Interviewer: The target is a DUF6894 domain-containing protein from Sphingopyxis: MPRYFFHSSSGQRELDDEGVELRDTDAARVEAARYAGHLLGDNPELINDVDTLRVEVTDEDGCLCCAVLVATVDARRKIERPSPQV

The starting binder is a nanobody: EVQLVESGGGLVQPGGSLTLSCAASGSISSFYYMAWYRQAPGKKRELVAGIYADGDTEYMDSVKGRFTISRDNAKNSVYLQMNSLRAEDTAVYYCAAYEYSSRRIRQYWGQGTLVTVSS

Where does it sit?

Designer: The site includes the target's helical residues Glu31, Arg34, Tyr35 and His38, strand residues Phe6 and Ser8, and loop residues Met1 and Glu14 through Leu22, an acidic stretch. Numbering is sequential along each chain, with no antibody scheme. All structures and binding effects here are computed by a model, not measured.

Interviewer: What does phenylalanine in place of the binder's Arg104 do?

Designer: This CDR3 arginine forms a salt bridge with target Asp17 and hydrogen bonds with Leu15 and Tyr35. The mutation ranks worse than the template, the best design so far, which changes only when outranked. There is no reliable pose, but a rigid ring may fit poorly beside the acidic loop.

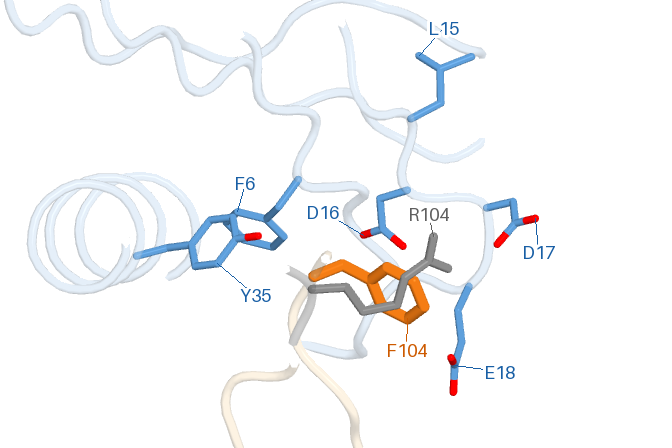
Phenylalanine (orange) in place of Arg104 (gray), with target Leu15, Asp17 and Tyr35 (blue). Dashes in these pictures mark polar contacts in a single prediction; the text goes by what most predictions agree on, which may be fewer bonds.

Interviewer: And arginine in place of Gln107?

Designer: Gln107, also in CDR3, lies against target Val20 and Glu21 and hydrogen-bonds to the Glu21 backbone. The predicted effect is strongly negative, and the pose uncertain. Despite the nearby acid, arginine may be too long to keep that bond.

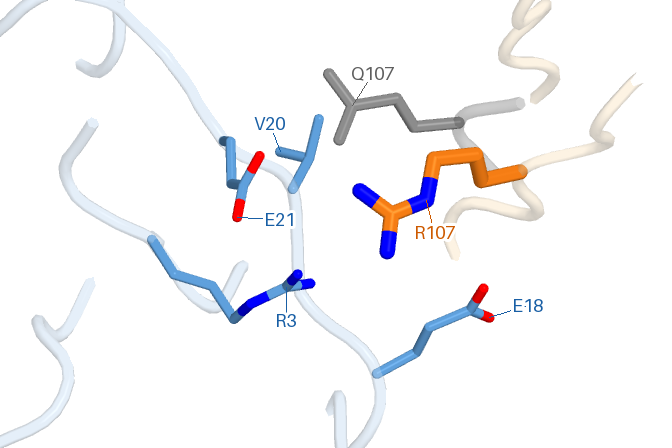
Arginine in place of Gln107, with target Glu18, Val20 and Glu21.

Interviewer: What about phenylalanine in place of Tyr52, with leucine in place of Tyr100?

Designer: Tyr52 in CDR2 rests on target Arg34, and Tyr100 in CDR3 on target Tyr35 and His38. The pair ranks far worse and cannot be placed reliably. Losing either the hydroxyl at 52 or the ring at 100 could be responsible.

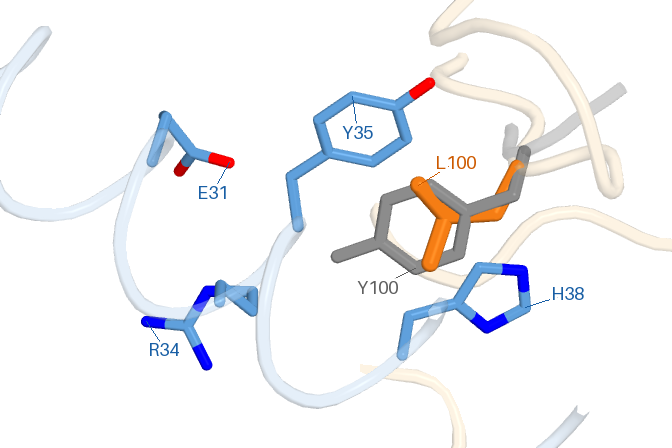
Leucine in place of Tyr100, with target Arg34, Tyr35 and His38.

Interviewer: Glutamine in place of Glu58?

Designer: This CDR2 glutamate makes a salt bridge with target Arg23. The mutation is expected to hurt, plausibly by removing the charge pairing, though no dependable structure shows it.

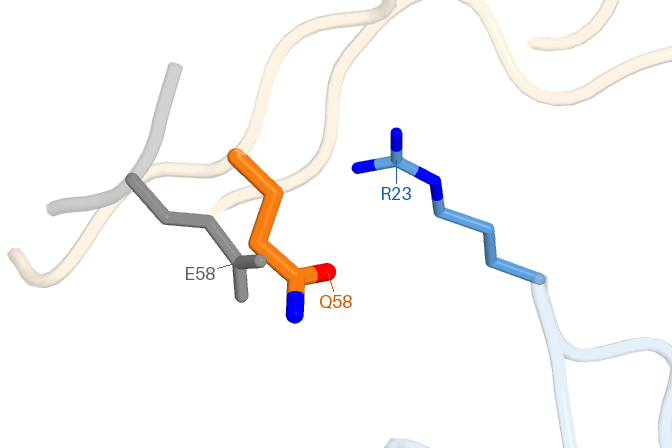
Glutamine in place of Glu58, with target Arg23.

Interviewer: How does methionine fare in place of Gln107?

Designer: It replaces the residue bonded to the target's Glu21 backbone, and is inferior by the score. Its placement is unclear, but methionine offers packing without a side-chain hydrogen-bond donor, which may not suffice.

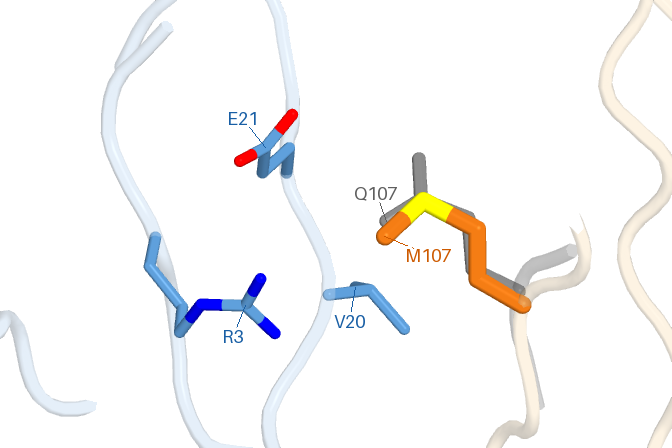
Methionine in place of Gln107, with target Arg3, Val20 and Glu21.

Interviewer: And glycine in place of Gln107?

Designer: Removing the side chain that meets target Val20 and Glu21 ranks worse. No firm pose emerges; presumably both its packing and its hydrogen bonding are missed.

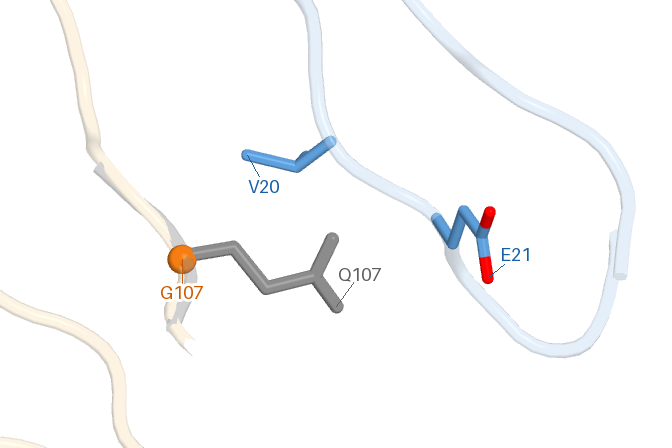
Glycine in place of Gln107, laid onto the template's pose, with target Val20 and Glu21.

Interviewer: Valine in place of Gln107?

Designer: The same contacts are at stake, and the predicted effect is negative, again with uncertain geometry. Since arginine, methionine, glycine and valine all lose ground, I infer that glutamine's reach and amide suit this target loop.

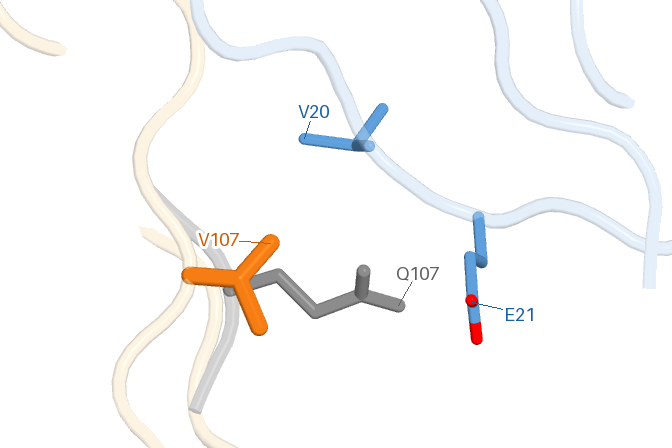
Valine in place of Gln107, with target Val20 and Glu21.

Interviewer: What happens with arginine in place of Tyr98?

Designer: Tyr98, in CDR3, hydrogen-bonds to the target's Glu21 backbone. This round ranks better and becomes the template. Arg98 lies against target Val20 and forms a salt bridge with Glu31, while binder Gln107 loses its packing against target Glu21. The new charge pair probably outweighs what is given up.

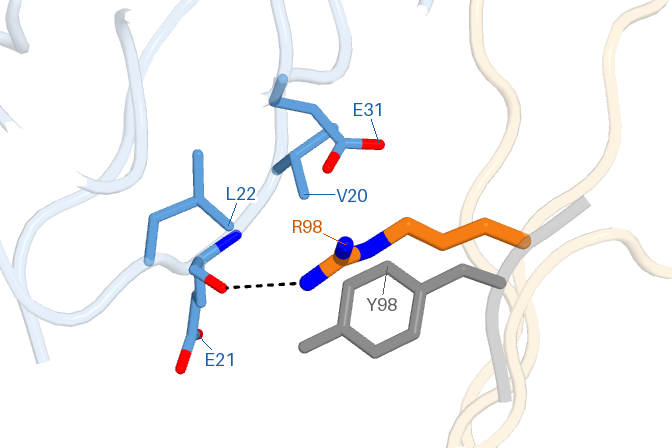
Arginine in place of Tyr98, with target Val20, Glu21 and Glu31.

Interviewer: Tyrosine in place of Ile105?

Designer: This CDR3 isoleucine nestles among target Phe6, Val20 and Tyr35. Tyrosine is far inferior by the score and yields no trustworthy pose. That hydrophobic patch likely lacks room for a large ring with a polar tip.

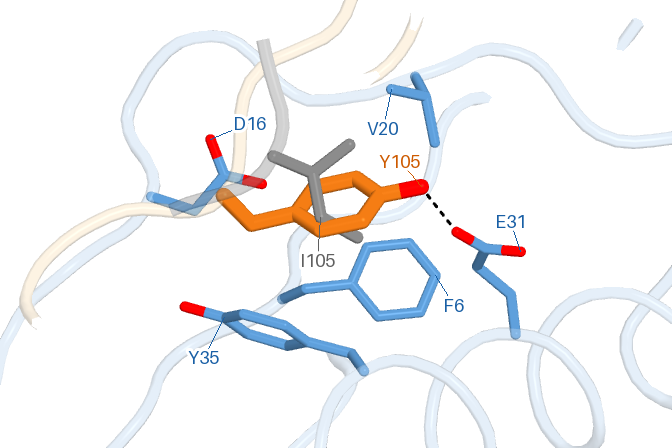
Tyrosine in place of Ile105, with target Phe6, Val20 and Tyr35.

Interviewer: What about serine in place of Arg103?

Designer: Arg103, in CDR3, hydrogen-bonds to target Ser8 and, through its backbone, to Tyr35, and leans on Leu39 and Leu46. The ranking is about level, so the template keeps arginine. Serine retains the backbone bond and meets target Glu14, suggesting the long side chain is dispensable.

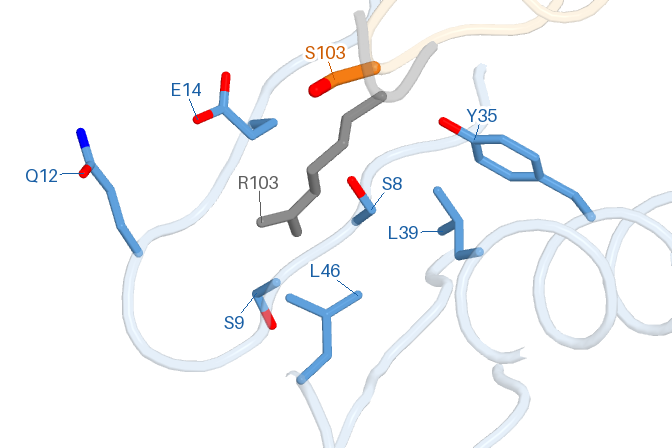
Serine in place of Arg103, with target Ser8, Glu14, Tyr35, Leu39 and Leu46.

Interviewer: Suppose tyrosine in place of Ile105 comes with tryptophan in place of Tyr100?

Designer: Ile105 covers the hydrophobic patch, and Tyr100 meets target Tyr35 and His38. The combination ranks far worse, with its pose unresolved. The mutation at 105 does that alone, so we learn little about tryptophan.

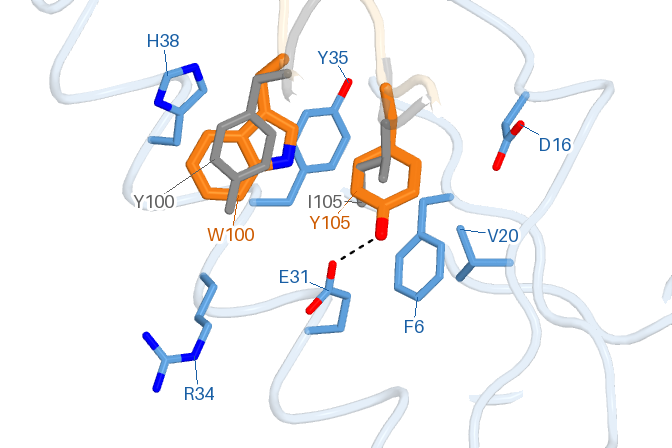
Tyrosine in place of Ile105 and tryptophan in place of Tyr100, with target Phe6, Val20, Tyr35 and His38.

Interviewer: Arginine in place of Tyr32, together with asparagine in place of Tyr100?

Designer: Tyr32, in CDR1, hydrogen-bonds to target Glu31 and lies against it and Arg34, while binder Tyr100 covers target Tyr35 and His38. The pair is expected to hurt badly, and has no credible placement. Stripping two rings from the helix face probably costs packing, though their shares cannot be separated.

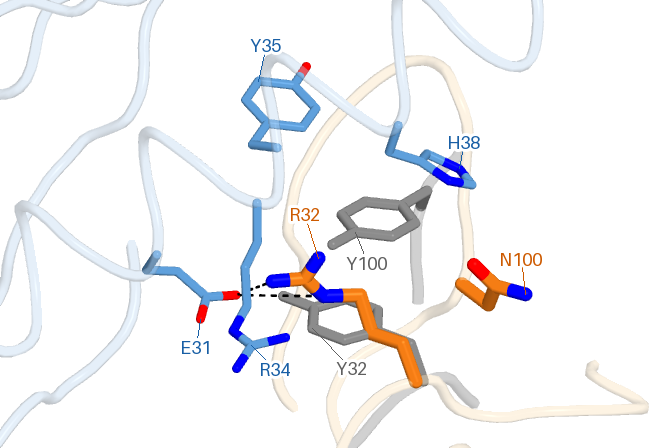
Asparagine in place of Tyr100 and arginine in place of Tyr32, with target Glu31, Arg34, Tyr35 and His38.

Interviewer: And isoleucine in place of Asp54, with tyrosine in place of Arg98?

Designer: Asp54, in CDR2, only grazes target Arg34; Arg98 holds target Val20 and Glu31. The predicted effect is strongly negative, with no settled pose. Undoing the salt bridge likely contributes, but the mutation at 54 may too.

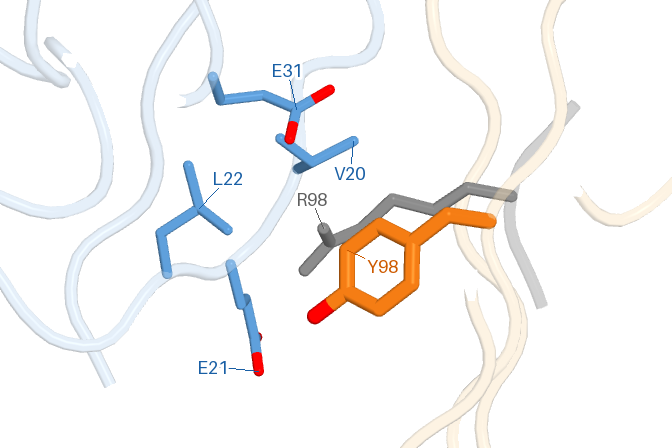
Tyrosine in place of Arg98, with target Val20, Glu21 and Glu31.

Interviewer: Valine in place of both Arg98 and Ile105?

Designer: Arg98 pairs with target Glu31, and Ile105 sits among target Phe6, Val20 and Tyr35. This round ranks far worse. The geometry is uncertain, but lost charge, thinner hydrophobic packing or both could explain it.

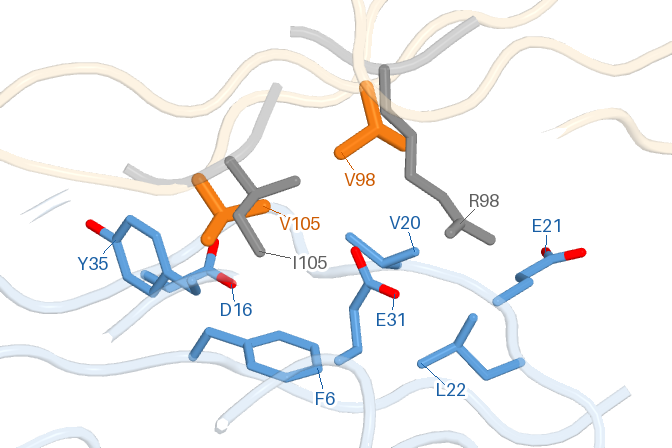
Valine in place of Arg98 and Ile105, with target Phe6, Val20, Glu31 and Tyr35.

Interviewer: What does glycine in place of Arg104 do?

Designer: Arg104 has its salt bridge with target Asp17 and hydrogen bonds with Leu15 and Tyr35. Glycine is superior by the score and joins the template. It keeps only the backbone bond to target Tyr35, but its neighbors rearrange. Binder Tyr100 reaches target Arg34, Ser101 gains a backbone bond to target Tyr35, and Arg106 pairs with target Asp16, while Arg103 loses its bond to target Tyr35 and its packing against Leu39. Glycine's flexibility may let CDR3 settle in a way phenylalanine cannot.

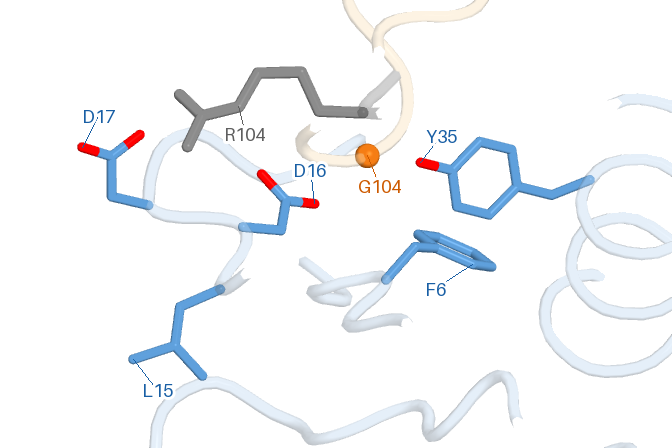
Glycine in place of Arg104, with target Leu15, Asp16, Asp17 and Tyr35.

Interviewer: Lysine in place of Arg98, with glycine in place of Arg103?

Designer: Arg98 still holds target Val20 and Glu31; Arg103 now only brushes target Phe6, Glu14 through Asp16, and Tyr35. The pair ranks worse. Lysine keeps the salt bridge but not the Val20 packing, glycine makes little contact, and binder Tyr52 loses a hydrogen bond to target Glu31. Charge alone may not be enough at 98, though a second glycine could also loosen the loop.

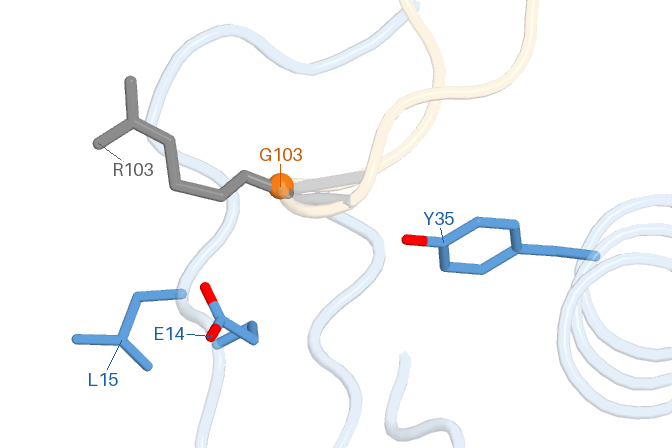
Glycine in place of Arg103, with target Glu14, Leu15 and Tyr35.

Interviewer: Histidine in place of Arg103, with leucine in place of Ile105?

Designer: Arg103 has those same light contacts, and Ile105 fills the hydrophobic patch. The score is essentially unchanged, and the template stays. Histidine hydrogen-bonds to target Glu14, and leucine covers the patch plus Glu31. However, binder Arg98 loses its packing against target Val20, and framework Trp109 against target Glu21. Gains and losses may cancel.

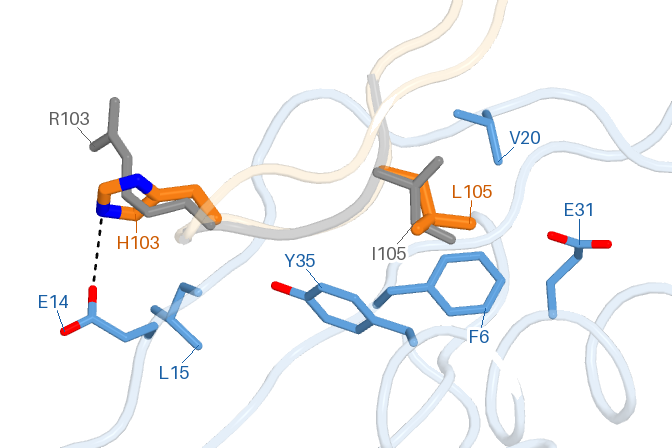
Leucine in place of Ile105 and histidine in place of Arg103, with target Phe6, Glu14, Val20 and Tyr35.

Interviewer: And threonine in place of Ile105?

Designer: Isoleucine touches target Phe6, Val20 and Tyr35, and this swap is expected to hurt. Threonine keeps only Tyr35, and binder Tyr52, Arg98 and Tyr100 lose contacts with target Glu31, Val20 and Arg34, respectively. A smaller, polar side chain probably underfills the patch.

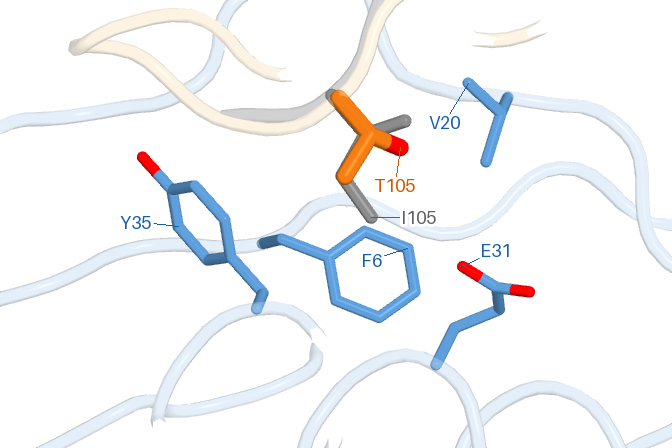
Threonine in place of Ile105, with target Phe6, Val20, Glu31 and Tyr35.

Interviewer: What about valine in place of the binder's Met34, with phenylalanine in place of Tyr100?

Designer: Met34, in CDR1, has no lasting target contact, while Tyr100 lies on target Arg34, Tyr35 and His38. The predicted effect is positive, and both mutations enter the template. Valine likewise makes no consistent contact, and phenylalanine keeps the ring's partners. Binder Tyr32 gains packing against target Arg34 and Ile105 against target Glu31, while Tyr52 loses its bond to that glutamate. The hydroxyl at 100 seems unnecessary, but neither mutation can be credited alone.

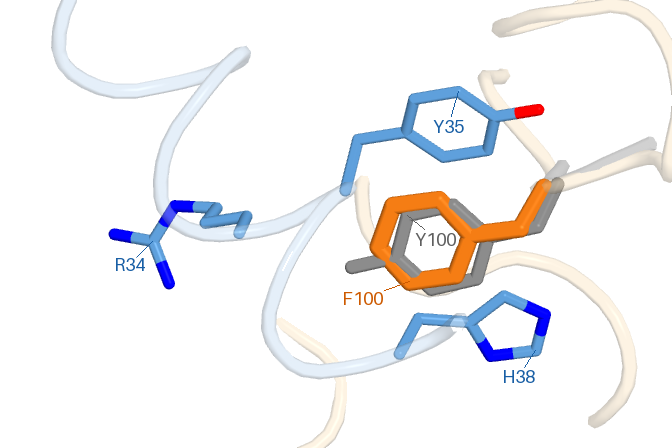
Phenylalanine in place of Tyr100, with target Arg34, Tyr35 and His38.

Interviewer: Which design ranks best overall?

Designer: The one carrying Val34, Arg98, Phe100 and Gly104, which ranks far better than the start and has a confidently predicted interface: EVQLVESGGGLVQPGGSLTLSCAASGSISSFYYVAWYRQAPGKKRELVAGIYADGDTEYMDSVKGRFTISRDNAKNSVYLQMNSLRAEDTAVYYCAAREFSSRGIRQYWGQGTLVTVSS

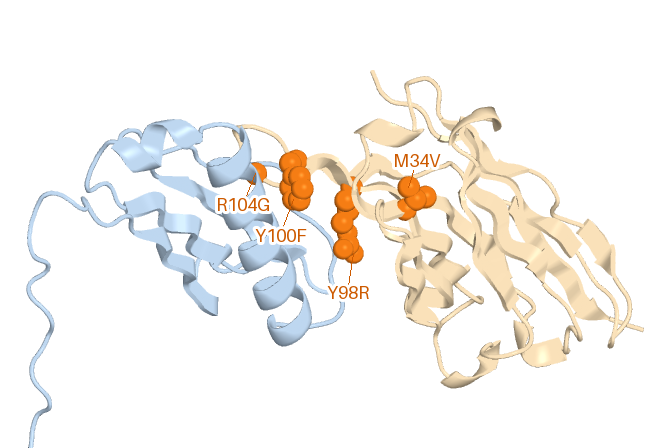
The final complex, with the target pale blue, the binder pale orange and the side chains that differ from the start as orange spheres.

Interviewer: So what does this target want from a binder?

Designer: The predictions favor an interface carried mainly by CDR3. That means arginine at 98 to pair with target Glu31, an aromatic ring at 100 against the helix, and isoleucine, or perhaps leucine, at 105 among target Phe6, Val20 and Tyr35. They also favor glycine at 104 and glutamine at 107, while 103 is fairly tolerant.

Around that core, binder Tyr32 and Tyr52 cover the helix, and Arg106 and framework Arg45 pair with the target's acidic loop. The modelled outcomes argue against a bulky or polar residue at 105, phenylalanine at 104, replacing Gln107 or neutralizing Glu58. Paired mutations suggest, less firmly, that the rings facing the helix should stay.